The target is triosephosphate isomerase from Betaproteobacteria.

Target sequence: MRPKLVVGNWKMNGSRAGNATLVAGLLAGLDGANASCAVCVPAPYLPQCEQLLAGTPVAWGAQDVSQHASGAYTGEVSAAMLADFSCRYVIVGHSERRAYHGESSELVAHKAKAALEAGLTPIVCVGETLDQREAGQTASVVGSQLAAVLELLDDAQVEKIVVAYEPVWAIGTGRNATPEMAQEVHAQLRMQLKERSVQAGASVAILYGGSMKPDNAKELMAQPDIDGGLVGGAALKAADFLAILHAA

Starting minibinder sequence: MTPKERELARLKARAARLLEQAEAVNDQVIPLDRELQRGRAARGGDTNDDADPASRETKKERDRLAKILDKLNVQLWATAYRILAVNAQ

This is the structural model for those sequences.
Amino acid sequence: MRPKLVVGNWKMNGSRAGNATLVAGLLAGLDGANASCAVCVPAPYLPQCEQLLAGTPVAWGAQDVSQHASGAYTGEVSAAMLADFSCRYVIVGHSERRAYHGESSELVAHKAKAALEAGLTPIVCVGETLDQREAGQTASVVGSQLAAVLELLDDAQVEKIVVAYEPVWAIGTGRNATPEMAQEVHAQLRMQLKERSVQAGASVAILYGGSMKPDNAKELMAQPDIDGGLVGGAALKAADFLAILHAA
Amino acid sequence: MTPKERELARLKARAARLLEQAEAVNDQVIPLDRELQRGRAARGGDTNDDADPASRETKKERDRLAKILDKLNVQLWATAYRILAVNAQ
């Protein structure tokens, strides 16, 4: 049985004082929530997260990781560095990185493997663009994106990932997949995991990464294969994020 | 309500009020920091905010709000940890 997981992706937002306010608000309001809670933050705030959140019910993570262990990769952060700050999660293959930085599915697979080898849980993002959906290519696009990661991983590693489905046309636009549209893609991803490993199909969380908000979170998470959310804008205010956590 | 439940209700209400206040103050700090950055750009990158009367006044208000936010955060964190401690009993 899969527990619900809600992960806040802060993207390129935050300040030391504002972050302290936000996570204190989360800690004060988590009581009674049935979902696990994590925040994925800009790298400069990872030490702050460790200081503020260690020993609490809120986990933290990063928004990217290098496929490389060390060396002449100026600006990149290795998985070992993230583990050094006790990160639990790292987002890999986020749609913004695929779109703005040209990250291929092969690169995403190597990032996921590097994360797993350091004891981190990669949140593997997949999703189709509007053009791809209108061309009827959703199933093939998300399937090939996930397949690239699964092909690189051994059976034990596959069981330890999280998947996030991001309908790219819905991210940050106020447009949403209906719960039924999202469920259709989540069910396909579930079957793909199950085909690779029965245990992975049973245990891997598949998060909805479109526009999850307080007013739609309950209906989305009521779907059989939506195990939580990768939440953007609503994660930046404690009240909204808590409302999503309590809707699980 | 049990004494534990009554104490939690009080603490959660206090945390909610502190959170609302802290978020409101932080929301005021953000545009002032942006205004300071615009002033610095207008001075060719010179970070001496006291060199310009408008920037000096913006910095004074931003610093005042930052101190208020720090005090609110101390109280909010103390309340949040108290909630965690009571729940662990």

All structures here, and every verdict on whether binding rises, falls or holds, are computed rather than measured.

Is binding to the target worse or better with T2→S + P31→A?

Prediction: Better, and both edits enter the working design. Binder position 2 lies in a loop and position 31 in the first helix, and neither keeps a steady contact with the target before or after. Replacing proline with alanine may steady the helix, but the contacts do not explain the gain, and neither edit can be credited alone.

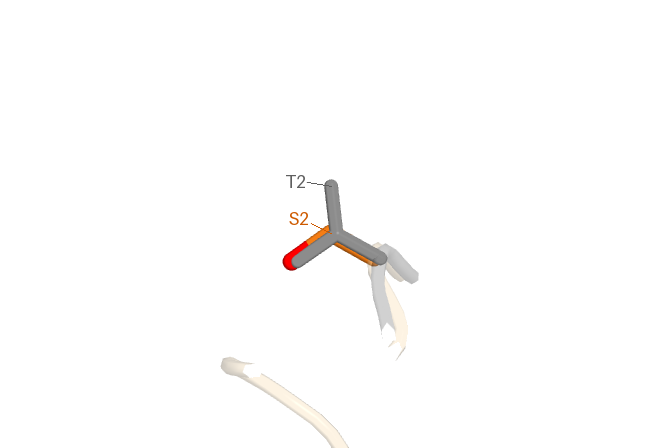
The binder's T2→S edit, with the old side chain gray and the new one orange; target residues, otherwise blue, are too distant to be drawn. The close-ups each come from a single predicted structure, whose polar contacts are dashed; the discussion ignores those that don't recur across predictions.

What verdict would you give L76→R for binding the target?

Prediction: Unfavourable; binding goes down sharply, and L76 stays. This leucine in the binder's second helix rests against the target's T21 and A24. With arginine, the binder cannot be placed on the target with confidence. A long, charged side chain is probably hard to bury against this small, largely nonpolar patch.

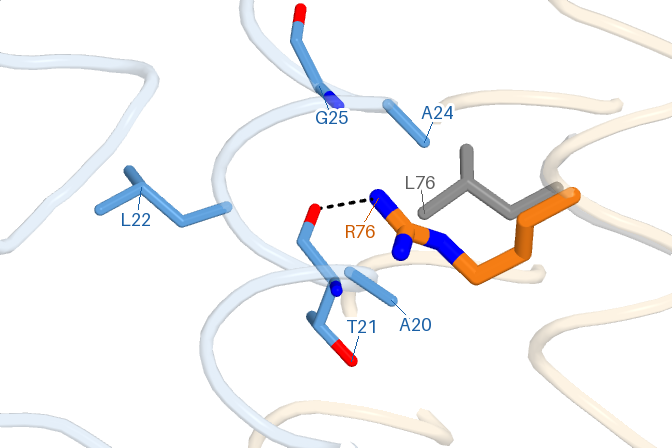
L76→R beside the target's A20, T21, L22, A24 and G25.

Does W77→L reduce how well the binder holds onto the target?

Prediction: No, the hold becomes firmer, and L77 joins the working design. In the second helix, tryptophan touches the target's A20, V23, A24, L27 and L52 and hydrogen-bonds to the backbone of A20. Leucine keeps only A24 and L52, and the binder's E23 loses its hydrogen bond to the backbone of target A238. However, binder N73 now reaches target A20, and binder A80 reaches target A24 and L27. The smaller side chain may let the helix settle more snugly.

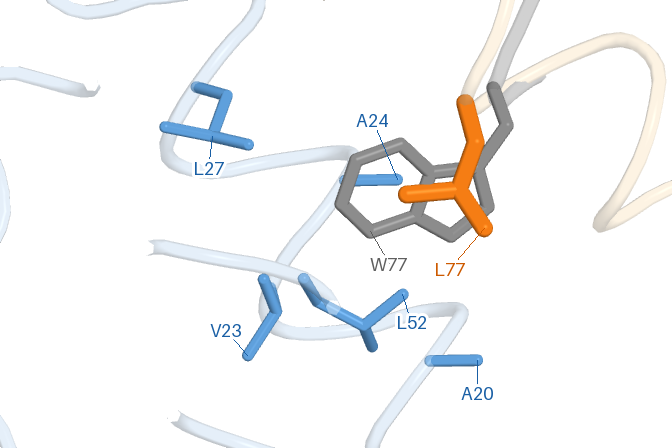
W77→L among the target's A20, V23, A24, L27 and L52.

Is binding worse or better with A80→R + L84→F?

Prediction: Far worse, so neither edit is kept. Along the second helix, A80 sits against the target's A24, L27 and A28, and L84 against its L27, T56 and P57. The mutant has no reliable bound arrangement. Arginine may simply not fit where alanine does, though this pair alone cannot divide the blame.

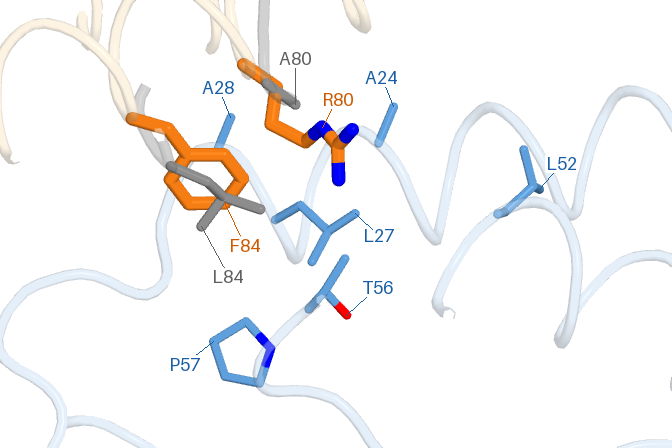
A80→R + L84→F with the target's A24, L27, A28, L52, T56 and P57.

What is the verdict on L84→F alone?

Prediction: Unfavourable; binding goes down, and leucine stays. Phenylalanine meets the same target residues, L27, T56 and P57, but binder A80 loses target A24 and binder Y81 loses target L27. The rigid ring seems to disturb its neighbours' fit. The drop is smaller than with A80→R included, suggesting that the arginine does harm of its own.

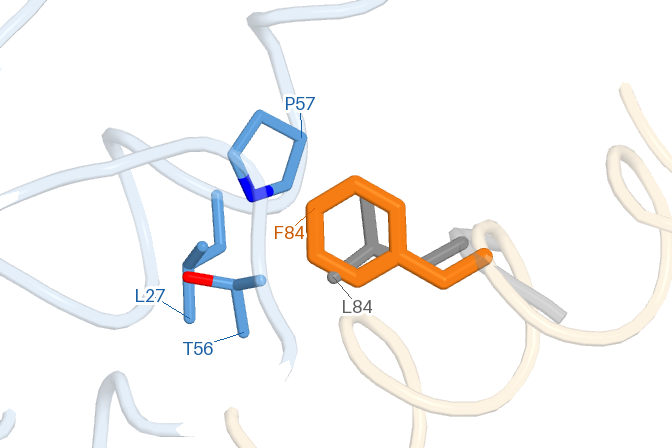
L84→F next to the target's L27, T56 and P57.

May I ask whether L84→Y loosens the binder's hold?

Prediction: Yes, the hold is reduced, and the edit is dropped. Tyrosine keeps contact with the target's P57 and hydrogen-bonds to its G55 backbone, while binder N87 gains a hydrogen bond to target D31. Position 84 no longer lies against target L27 and T56, however, and the new polar bonds apparently do not make up for leucine's fit.

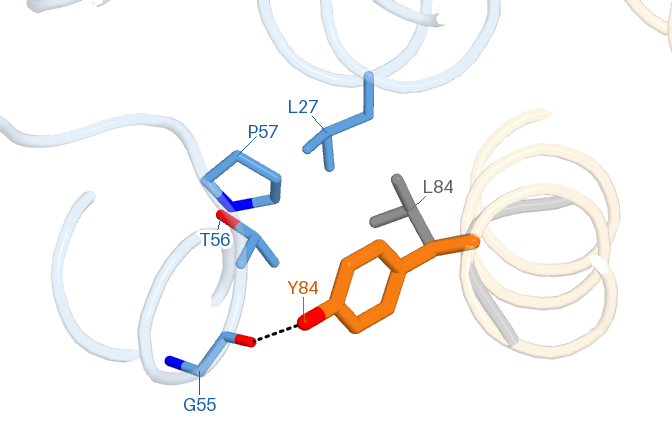
L84→Y with the target's L27, G55, T56 and P57.

Does L76→F make binding worse or better?

Prediction: Neither; it is about unchanged, and the working design keeps L76. Phenylalanine retains the target's T21 and A24 and adds its G25, which the binder's L19 gives up. This looks like an even trade. Since a large ring is tolerated, arginine's trouble here is more likely charge than bulk.

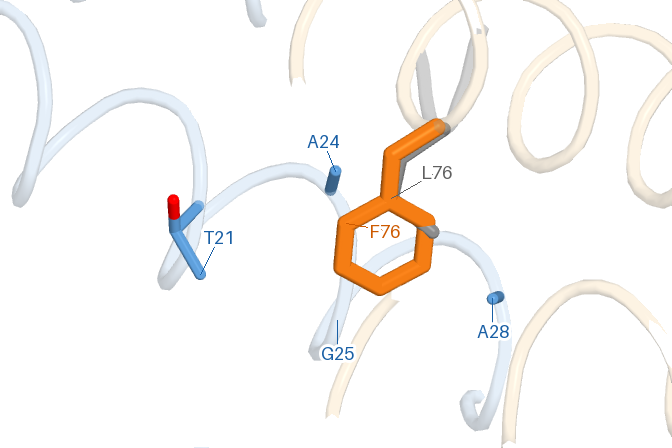
L76→F beside the target's T21, A24, G25 and A28.

How would you judge I83→L for binding the target?

Prediction: Neutral; binding is essentially flat, and I83 remains. Either side chain reaches from the second helix to the target's A28. The two are equal in size and both hydrophobic, so this contact seems indifferent to where the side chain branches.

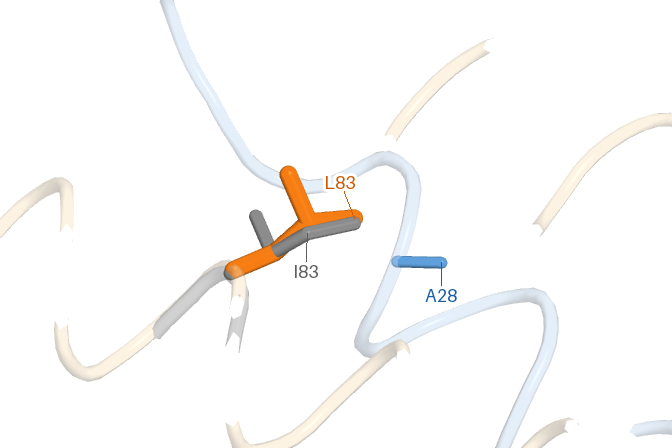
I83→L next to the target's A28.

Does N26→S + I83→Y weaken the hold on the target?

Prediction: Yes, it weakens, and both edits are left out. In the first helix, N26 only grazes the target's S15 and G18, and serine grazes just G18. Tyrosine at 83 leaves target A28 to lean on and hydrogen-bond with target D31, which also bonds to binder N87. Meanwhile, binder K12 loses its contact and salt bridge with D31, and binder A80 loses target A24. Tyrosine may be displacing a useful charge pair, but the serine could contribute too.

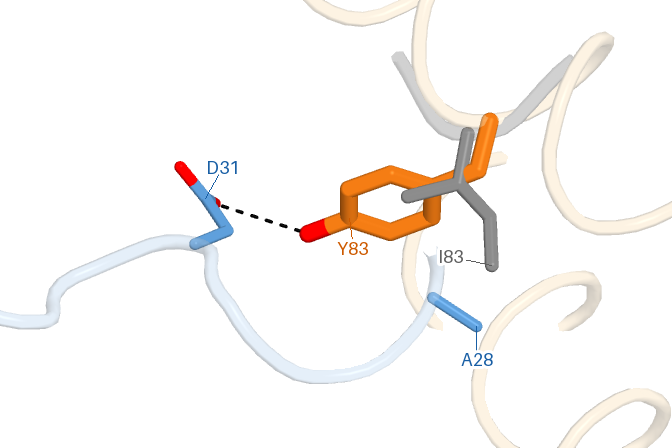
I83→Y with the target's A28 and D31.

Is binding worse or better with L19→E?

Prediction: Worse, so L19 stays. This first-helix leucine lies against the target's G25 and A238, whereas glutamate only brushes those residues and target T21. Glycine and alanine offer nothing to balance a negative charge, which probably makes a hydrophobic side chain the better cover for them.

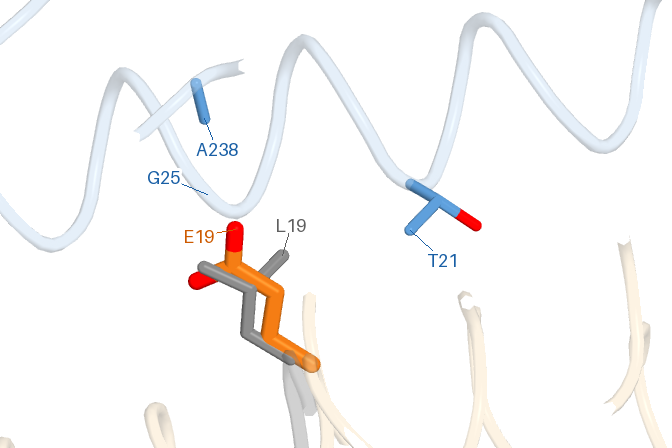
L19→E near the target's T21, G25 and A238.

What verdict does K12→Y + L19→N earn?

Prediction: Unfavourable; binding falls, and the mutant is set aside. In the first helix, tyrosine gives up lysine's salt bridge to the target's D31 and only skims its A28 and D31. Asparagine, like glutamate before it, makes faint contact with target T21, G25 and A238. Binder N87 gains a contact with D31, but the lost charge pair, the lost hydrophobic cover or both seem to matter more.

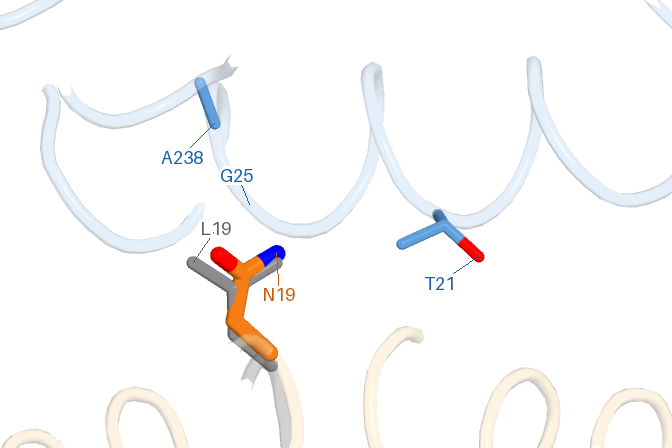
L19→N near the target's T21, G25 and A238.

Would L69→T + A80→G reduce the binder's hold?

Prediction: Yes, the hold is reduced, and neither edit is carried forward. Both shrink second-helix side chains. Threonine scarcely reaches the target's A17, where leucine rests, and glycine loses target A24 while only grazing L27 and A28. New hydrogen bonds, from binder N26 to target T21 and binder N87 to target D31, do not rescue the mutant. Thinner packing is a plausible cause, and glycine may also loosen the helix.

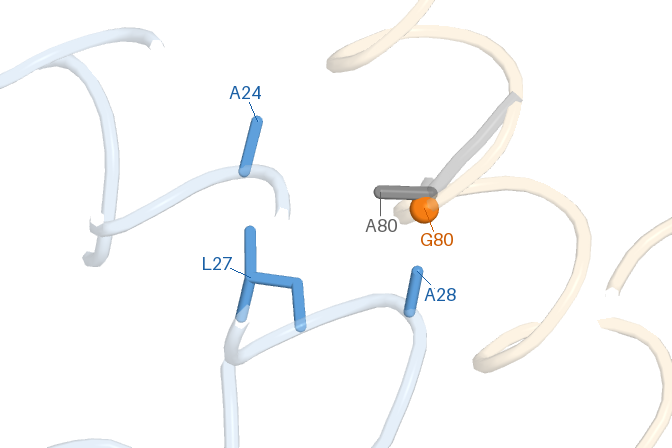
A80→G with the target's A24, L27 and A28.

Is the target bound worse or better with N87→M?

Prediction: Neither; binding is about the same, and N87 remains. Near the end of the second helix, asparagine hardly meets the target's D31, while methionine settles against it. A nonpolar side chain probably gains little from touching a charged loop residue.

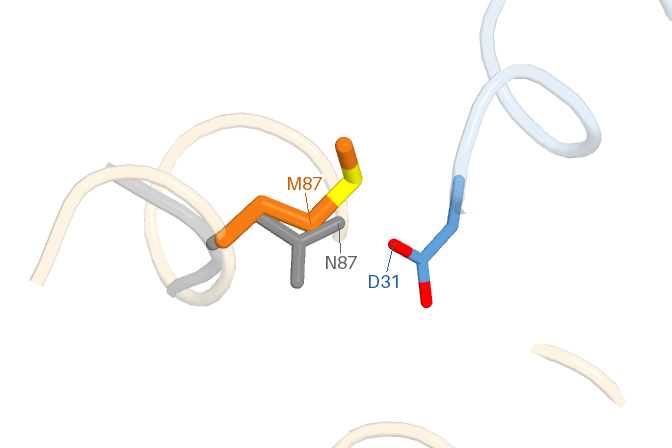
N87→M beside the target's D31.

What verdict would you give L69→F + N73→Q?

Prediction: Unfavourable; binding drops steeply, and the working design is unchanged. N73, in the second helix, hydrogen-bonds to the target's T21 and A17 backbone and nestles against its A20 and T21. Glutamine, one carbon longer, loses both bonds and makes only glancing contact. Phenylalanine spreads from target A17 onto G18 and T21, while binder A22, Y81 and L84 lose target T21, L27 and P57, respectively. Such distant losses suggest that the binder shifts, though either edit could be responsible.

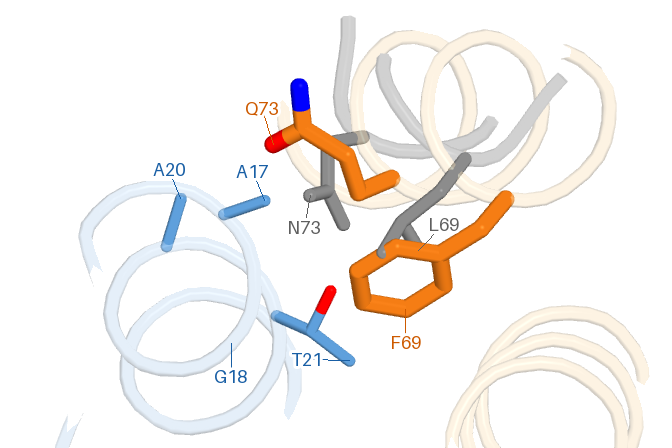
L69→F + N73→Q with the target's A17, G18, A20 and T21.

Does L84→K lessen the hold on the target?

Prediction: Yes, it lessens, and L84 is retained. Lysine touches the target's T56 and hydrogen-bonds to its G55 backbone but gives up L27 and P57, and binder A80 loses target A24. As with the aromatic replacements, the likely lesson is that this patch prefers leucine's combination of moderate size and nonpolar surface.

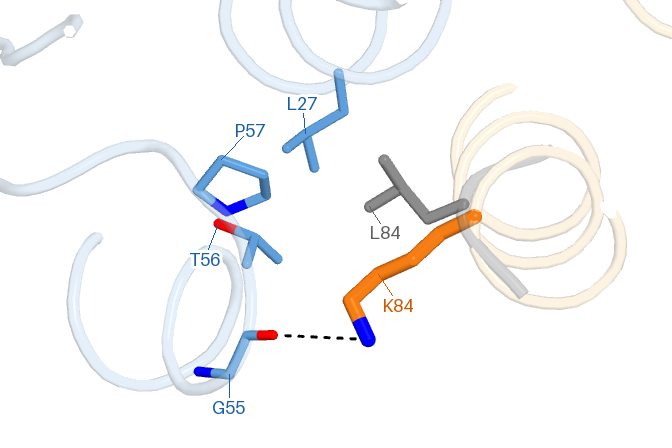
L84→K with the target's L27, G55, T56 and P57.

Is binding worse or better with N73→T + N87→Y?

Prediction: Worse, and neither edit is adopted. Threonine keeps the contact with the target's A20 and the hydrogen bond to its T21, but loses the close fit against T21 and the bond to the A17 backbone. Tyrosine makes fuller contact with target D31 than asparagine does. Since methionine makes a similar contact without penalty, position 73 is the likelier cause, although it is not tested alone.

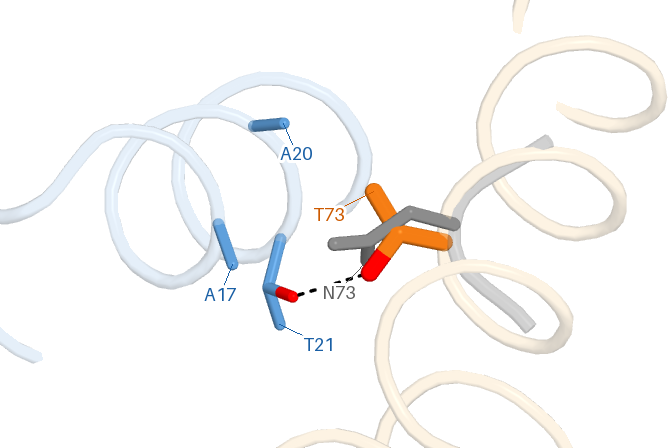
N73→T beside the target's A17, A20 and T21.

The best design overall carries T2→S + P31→A + W77→L and is predicted to bind far better than the start, with a confidently modelled interface.

Final sequence: MSPKERELARLKARAARLLEQAEAVNDQVIALDRELQRGRAARGGDTNDDADPASRETKKERDRLAKILDKLNVQLLATAYRILAVNAQ

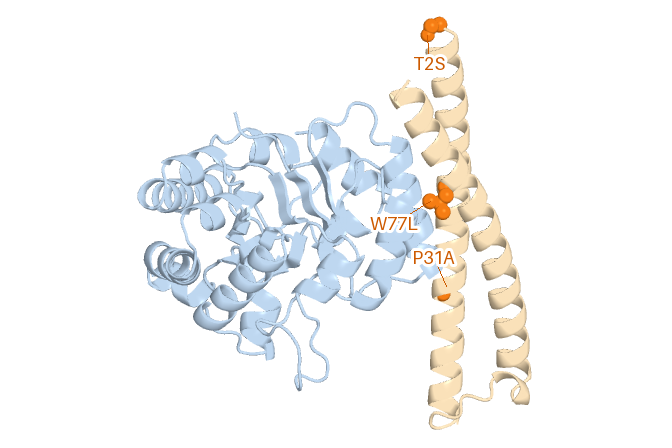
The final complex, with the target pale blue, the binder pale orange and the side chains that differ from the start as orange spheres.

What does this target want from a binder?

The predictions favour a close-fitting, mostly hydrophobic second helix laid along the target from A17 to A28. On the binder, that means leucine rather than tryptophan at 77, alanine at 80, and leucine at 84 against the target's L27, T56 and P57. Binder position 76 accepts leucine or phenylalanine, and 83 isoleucine or leucine. Binder L69 covers target A17, N73 hydrogen-bonds to target A17 and T21, and Y81 bonds to the backbone of target L52.

In the first helix, the favoured design has hydrophobic L19 over the target's G25 and A238, with salt bridges from K12 to target D31 and from D27 to target K237. The predictions argue against glutamate at 19, arginine at 76 or 80, and rings or lysine at 84. Less certainly, because the edits are paired, they also discourage replacing K12 or N73, or shrinking L69 and A80. Extra hydrogen bonds are not expected to help when they come at the cost of snug nonpolar packing.